Side-chain replacements in a nanobody against a TetR-type protein

The target is an HTH tetR-type domain-containing protein from Actinomycetes.

Target sequence: MPYHHGNLREALIAAAAELAAEHGPDAVVLREAARRVGVSHNAAYRHFADRDALLRAVSARAMTEFGRLVADRVTEAATGDSMEAAMARLEASGRAYVEFATTRPGLFRMVCIWSLGSITPDDDVRHPYVQLSERLDELVATGAITPARRQNAEIGAWSAVHGFAMLVLDGPLSAASPAEREVGLAEVLRMVREGI

Starting nanobody, numbered sequentially like the target: QVQLQESGGGLVQAGGSLRLSCAASGSFRIILNMGWYRQAPGKQRELVAAINFYGYTEYANSVKGRFTISRDNAANTVYLQMNSLKPEDTAVYYCNVLALLTSPRLEDYWGQGTQVTVSS

In silico complex, binder last:
Amino acid sequence: MPYHHGNLREALIAAAAELAAEHGPDAVVLREAARRVGVSHNAAYRHFADRDALLRAVSARAMTEFGRLVADRVTEAATGDSMEAAMARLEASGRAYVEFATTRPGLFRMVCIWSLGSITPDDDVRHPYVQLSERLDELVATGAITPARRQNAEIGAWSAVHGFAMLVLDGPLSAASPAEREVGLAEVLRMVREGI
Amino acid sequence: QVQLQESGGGLVQAGGSLRLSCAASGSFRIILNMGWYRQAPGKQRELVAAINFYGYTEYANSVKGRFTISRDNAANTVYLQMNSLKPEDTAVYYCNVLALLTSPRLEDYWGQGTQVTVSS
Repeated sequence: MPYHHGNLREALIAAAAELAAEHGPDAVVLREAARRVGVSHNAAYRHFADRDALLRAVSARAMTEFGRLVADRVTEAATGDSMEAAMARLEASGRAYVEFATTRPGLFRMVCIWSLGSITPDDDVRHPYVQLSERLDELVATGAITPARRQNAEIGAWSAVHGFAMLVLDGPLSAASPAEREVGLAEVLRMVREGI
Repeated sequence: QVQLQESGGGLVQAGGSLRLSCAASGSFRIILNMGWYRQAPGKQRELVAAINFYGYTEYANSVKGRFTISRDNAANTVYLQMNSLKPEDTAVYYCNVLALLTSPRLEDYWGQGTQVTVSS
């Protein structure tokens, strides 16, 4: 596809994000992104000085996609101020974490490996860590957890769902059936709910 | 908000070593990413090394194999071990962190910088 009028930088990021989604972070190469957009390597080079610059941009895009999924699942799960609604939203965010990791594993890995530069997601989409913090604050507001238990609760909740996701991606649950994974996920989420 | 305490800079001869450290304190929930940037006179600030919460690291090509970044998550402290120093490494080194704040948002914070001078 030849380059059309518009933002070449964004087209390159979108193409590179699809490379990452299909084949993981190692597939993110400027020459291949340029080929998919239909522009020369030199034209693409004017926007990205090296592979690391492209990786940073793709990681930010992957984080935005991740944050949108979390927000959508939270909204779908419950509205209102009840303890039950706040718990349902927390559970939905944990399920969305695992859903992103398992349905978009290449982009999930982009999120996990990036540490450089300005990595704040799109301002219109809140970072999944910010969203987790919001869900925990809601539980305090309902009385479901105490302020003392609230402190540092992100670490426990995040570690639990991240650990489960990695067992599915790279560990013994990679061969598990969807039903077996659901049993495991439900147990992880129960432990988070009861342990916070 | 977040305060950064840097230490470990100074004057060293070429081939020598230094270890920088930067401790984060204040009102925050989690320090997600931590790193070191440097700026030599007349040049733009450049990334030296970074490490994320999961422990993945990245390095500028000019320091690979010579510098090692690490972090102590319990102490919210990042370290930069700088070996085989060259005069070209002379710069002010800045600590940078990405923090999740208690009014839940992400913000970057910068240290005041520490001078590293490598004499030939």

All structures and outcomes described here were predicted by computation, and none was measured in an experiment.

The first variant carried I30Y in CDR1, where Ile30 packed against the target's Tyr129, Glu154 and Ile155. It ranked worse than the starting design. No reliable pose emerged, so the new contacts are unknown, but a tyrosine ring may be too bulky for a space that held isoleucine.

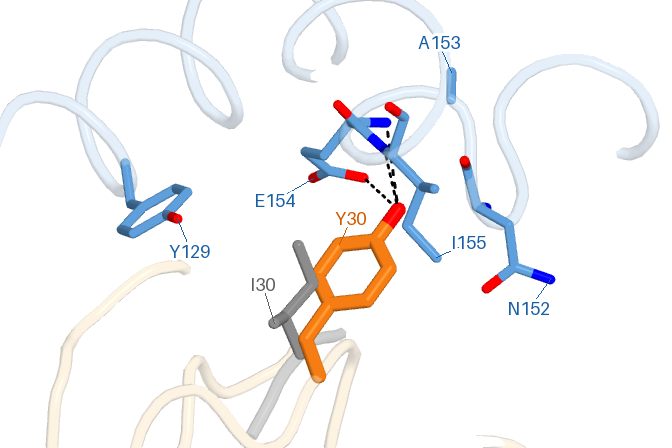
Close-up of I30Y near target Tyr129, Glu154 and Ile155, with the old side chain in gray, the new one in orange and target residues in blue. The close-ups each come from a single predicted structure, whose polar contacts are dashed; the text counts only contacts that most of the models share.

Y56P replaced a CDR2 tyrosine that lay against the target's Cys112 and Ile113. Predicted affinity decreased, and the binder could not be placed with confidence. Proline removes the aromatic surface and restricts the backbone, and either change could have unsettled the loop.

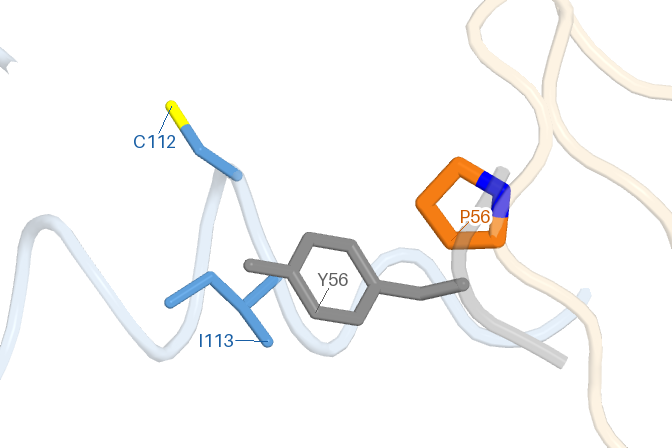
Close-up of Y56P with target Cys112 and Ile113.

In CDR1, Arg29 formed a hydrogen bond to target Ser133 and a salt bridge with Asp137, while sitting near the like-charged Arg150. With R29Y, the ranking was essentially unchanged, and the starting design remained the running best. The binder adopted a different pose, in which Tyr29 only grazed target Asn152. The tie therefore compared two arrangements and said little about the arginine's value in the original one.

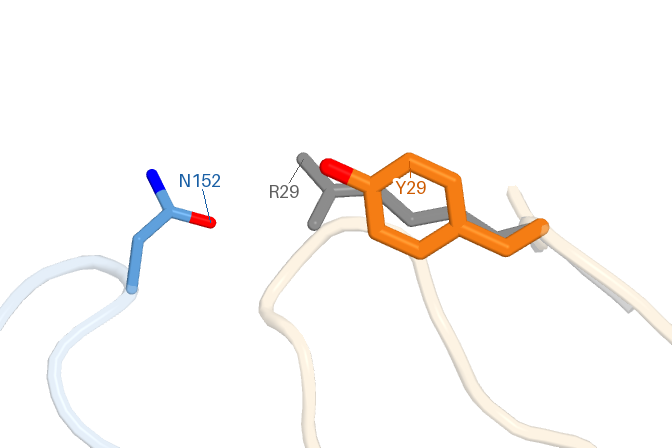
Close-up of R29Y with target Asn152, the old binder superimposed on the new pose.

P104H altered CDR3, where the backbone of Pro104 made a hydrogen bond to target Arg126. This variant was inferior by the score and had no dependable pose. Histidine can make the same backbone bond, so the cost may have come from losing proline's rigidity or from fitting in a larger side chain.

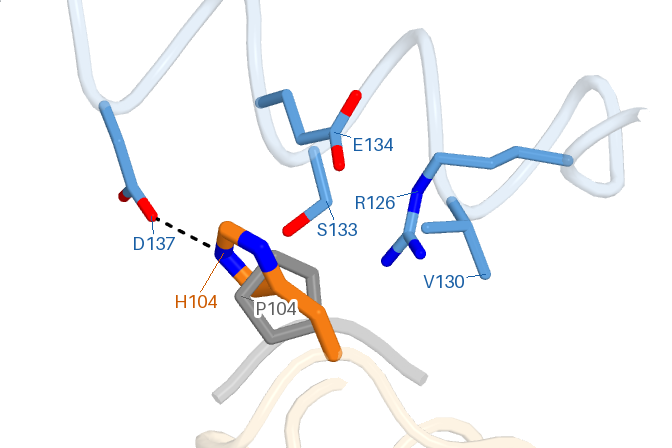
Close-up of P104H with target Arg126, Val130, Ser133, Glu134 and Asp137.

Y54F removed the hydroxyl from a CDR2 tyrosine that hydrogen-bonded to target Tyr97 and Trp158 and packed against Cys112, Trp158 and His162. The modelled interaction got stronger, and the variant became the running best. Phe54 kept the packing on Trp158 and His162, without the hydrogen bonds or the Cys112 contact. Elsewhere, the binder's Leu100 reached target Glu154, while Ile30 left target Tyr129, and both Asn52 and Pro104 lost a hydrogen bond. A buried hydroxyl must repay the cost of shedding water, and this one perhaps did not.

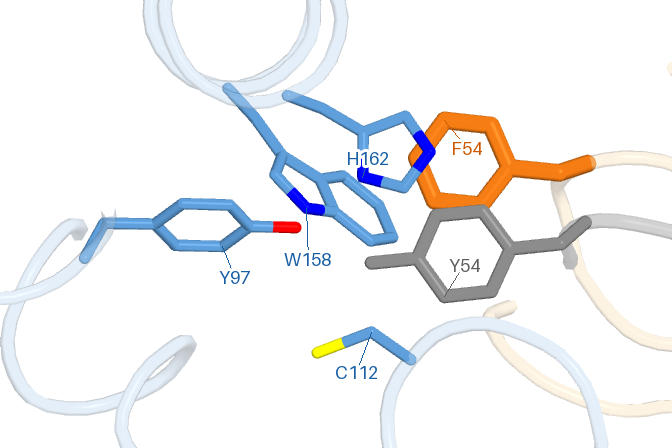
Close-up of Y54F with target Tyr97, Cys112, Trp158 and His162.

On the Y54F background, N33P replaced a CDR1 asparagine that touched target Gly117 and hydrogen-bonded to its backbone. The variant ranked worse. Its pose was too uncertain to interpret, though proline's constrained backbone and missing amide hydrogen may have distorted the end of the loop.

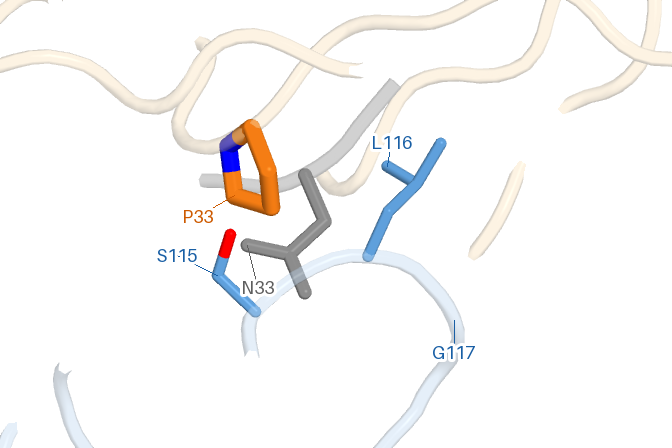
Close-up of N33P with target Ser115, Leu116 and Gly117.

Leu100 in CDR3 rested on the target's Val130, Ser133 and Glu154. Replacing it in L100P made the modelled interaction far weaker, with no trustworthy pose. Proline probably could not match leucine's reach to those helical residues, and it may also have bent CDR3.

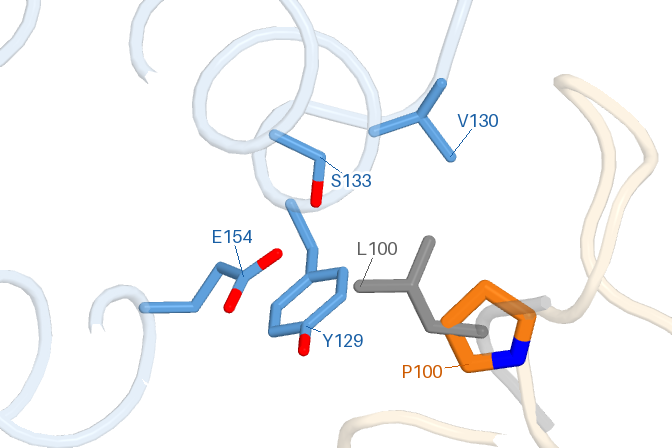
Close-up of L100P with target Tyr129, Val130, Ser133 and Glu154.

L106Y changed another CDR3 leucine, this one packed against target His127 and Val130. Predicted affinity decreased sharply. Again the complex could not be modelled confidently, but a long, rigid ring with a polar tip plausibly fits poorly where a smaller aliphatic side chain sat.

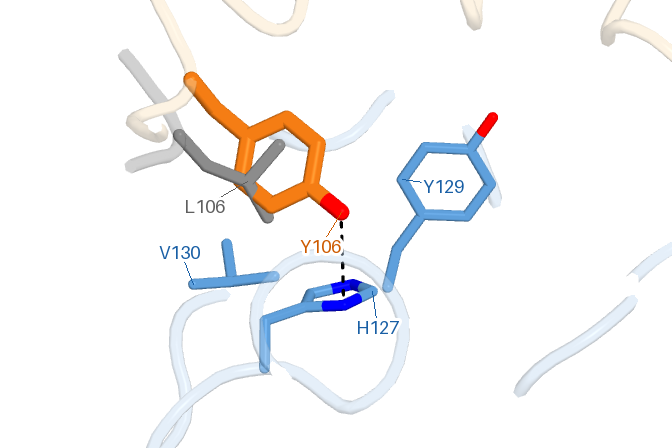
Close-up of L106Y with target His127, Tyr129 and Val130.

S103G removed the side chain of a CDR3 serine that had no consistent contact with the target. The variant was superior by the score and became the running best, now Y54F+S103G. Gly103 made no lasting contact either, but its neighbor Pro104 gained packing on target Val130 and Ser133. Glycine allows backbone angles that other residues disfavor, which may have let the loop settle against the helix.

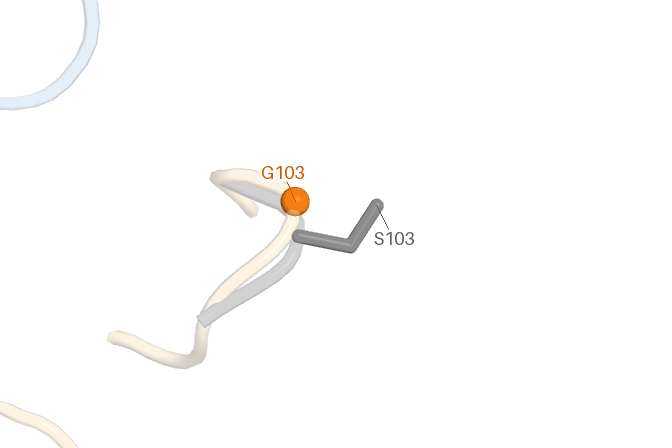
Close-up of S103G, with no target residue near enough to be drawn.

R29N was made on this new background, where Arg29 hydrogen-bonded to target Ser133 and formed salt bridges with Asp137 and Glu154, still close to Arg150. The modelled interaction got weaker. Asn29 merely brushed the target's Ser133, Arg150, Asn152 and Glu154. A short, neutral side chain cannot form those salt bridges, which likely mattered in this pose. Tyrosine had lost the charge without a penalty, but in a different pose.

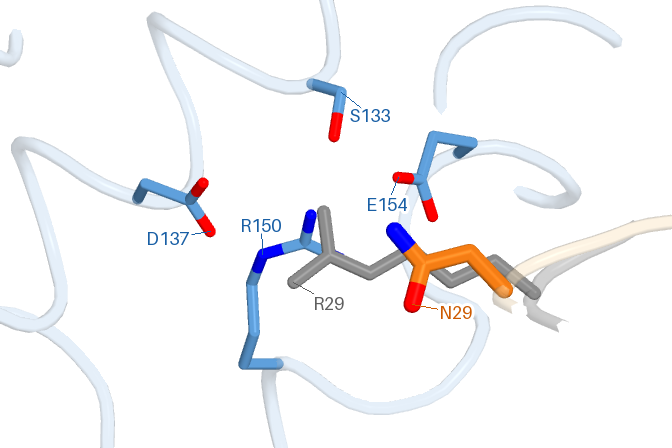
Close-up of R29N with target Ser133, Asp137, Arg150 and Glu154.

Y56F took the hydroxyl off Tyr56 in CDR2, which at this stage packed only on target Ile113. The variant ranked worse. Phe56 kept that contact, while the binder's Ile30 and Leu100 gained packing on target Tyr129 and its Phe53 came away from Trp158. The hydroxyl had shown no hydrogen bond to the target, so the contacts do not clearly explain the decline.

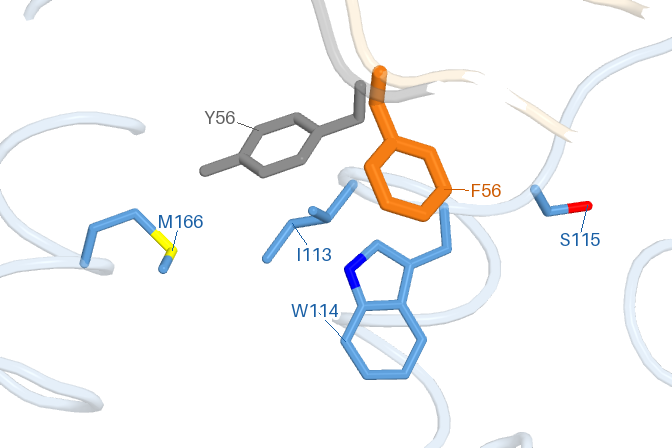
Close-up of Y56F with target Ile113, Trp114, Ser115 and Met166.

F53Y added a hydroxyl to a CDR2 ring that lay against target Ile155 and Trp158. Predicted affinity stayed about level, and the running best was retained. Tyr53 made the same contacts, although the binder's Asn52 lost a hydrogen bond to the backbone of target Ile113 and its Glu58 lost packing on Leu116. The ring seems to do the work here, with the hydroxyl merely tolerated.

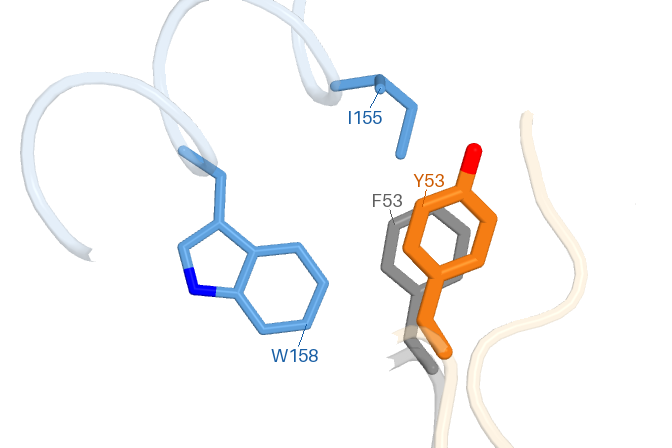
Close-up of F53Y with target Ile155 and Trp158.

N33V returned to Asn33 in CDR1, which now simply packed against target Gly117. Predicted affinity increased, making Y54F+S103G+N33V the running best. Val33 packed on target Leu116, as did the binder's Asn52, which did not regain or keep its bond to the Ile113 backbone. Two hydrogen bonds appeared, from framework Tyr37 to the backbone of target Ser118 and from Tyr56 to target His162. Valine probably offered Leu116 a better nonpolar partner, without the backbone restriction that proline had imposed.

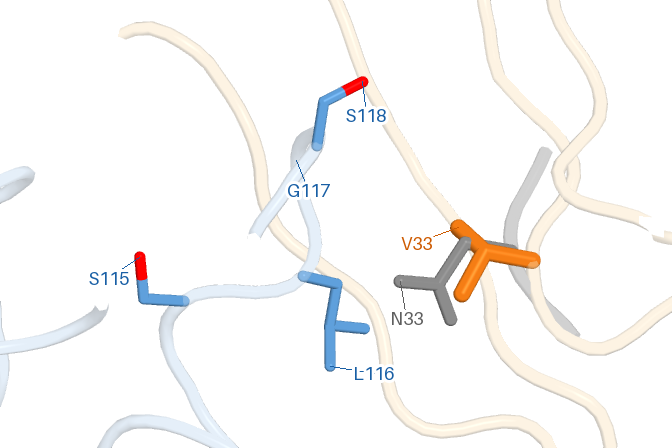
Close-up of N33V with target Ser115, Leu116, Gly117 and Ser118.

F54L exchanged the CDR2 ring that packed on target Trp158, Ser159 and His162 for an aliphatic side chain. The variant ranked far worse. Leu54 still touched Trp158 and His162 but not Ser159. The binder's Arg29, Phe53 and Tyr56 picked up packing contacts, while its Tyr37, Asn52 and Glu58 lost contacts with the target loop from Ser115 to Ser118. Taken with Y54F, this suggests that the site favors a flat aromatic ring, and that hydrophobicity alone is not enough.

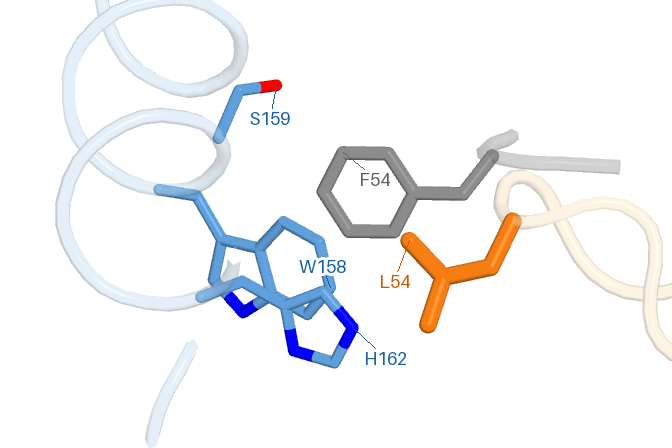
Close-up of F54L with target Trp158, Ser159 and His162.

Y56F was then tested in the background containing Val33, where Tyr56 packed on target Ile113 and His162 and hydrogen-bonded to His162. This time the variant was far inferior by the score. The pose shifted, leaving Phe56 against Ile113 and Trp114, away from His162. The binder's Phe54 and Glu58 found new contacts, including a Glu58 salt bridge with target Arg56, but its Leu32, Tyr37 and Ala50 lost contacts with Trp158, Ser118 and Leu116, respectively. The hydroxyl may have helped anchor the pose through His162, which would account for the larger penalty here, though not for the earlier one.

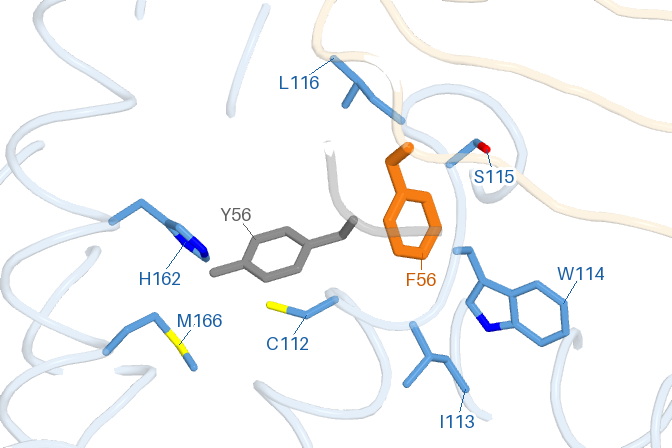
Close-up of Y56F with target Cys112, Ile113, Trp114, Ser115, Leu116, His162 and Met166.

The best design overall was Y54F+S103G+N33V, which ranked far better than the starting nanobody and had a confidently predicted interface.

Final sequence: QVQLQESGGGLVQAGGSLRLSCAASGSFRIILVMGWYRQAPGKQRELVAAINFFGYTEYANSVKGRFTISRDNAANTVYLQMNSLKPEDTAVYYCNVLALLTGPRLEDYWGQGTQVTVSS

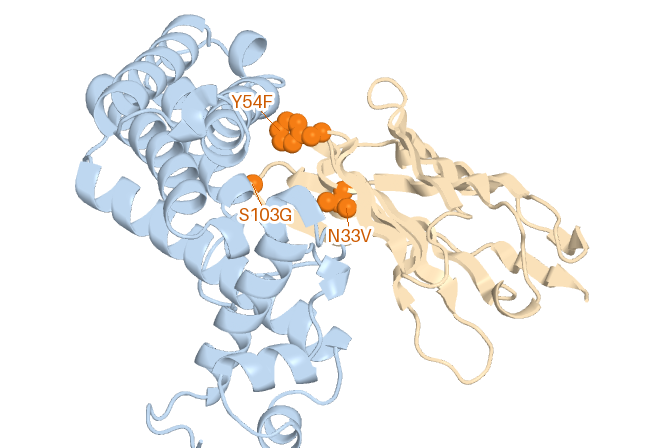
The whole final complex, with the target in pale blue, the binder in pale orange and the side chains that differ from the start as orange spheres.

Against this target, the predictions favor aromatic CDR2 side chains on the surface formed by Ile155, Trp158, Ser159 and His162. That means phenylalanine at binder position 54, phenylalanine or tyrosine at 53, and tyrosine at 56, whose hydroxyl can reach His162. The target loop around Leu116 suits a small nonpolar residue such as Val33, supported by hydrogen bonds from the binder's Tyr37 and Glu58. Along the target stretch from His127 to Glu134, the models favor Leu100, Pro104 and Leu106, with a flexible glycine at 103. In this pose they also favor Arg29 facing target Asp137, and Ile30 against target Ile155.

The predictions disfavor proline at binder positions 33, 56 and 100, and larger rings at 30, 104 and 106. They also argue against shortening Arg29 to asparagine, trading the ring at 54 for leucine, or removing the hydroxyl of Tyr56.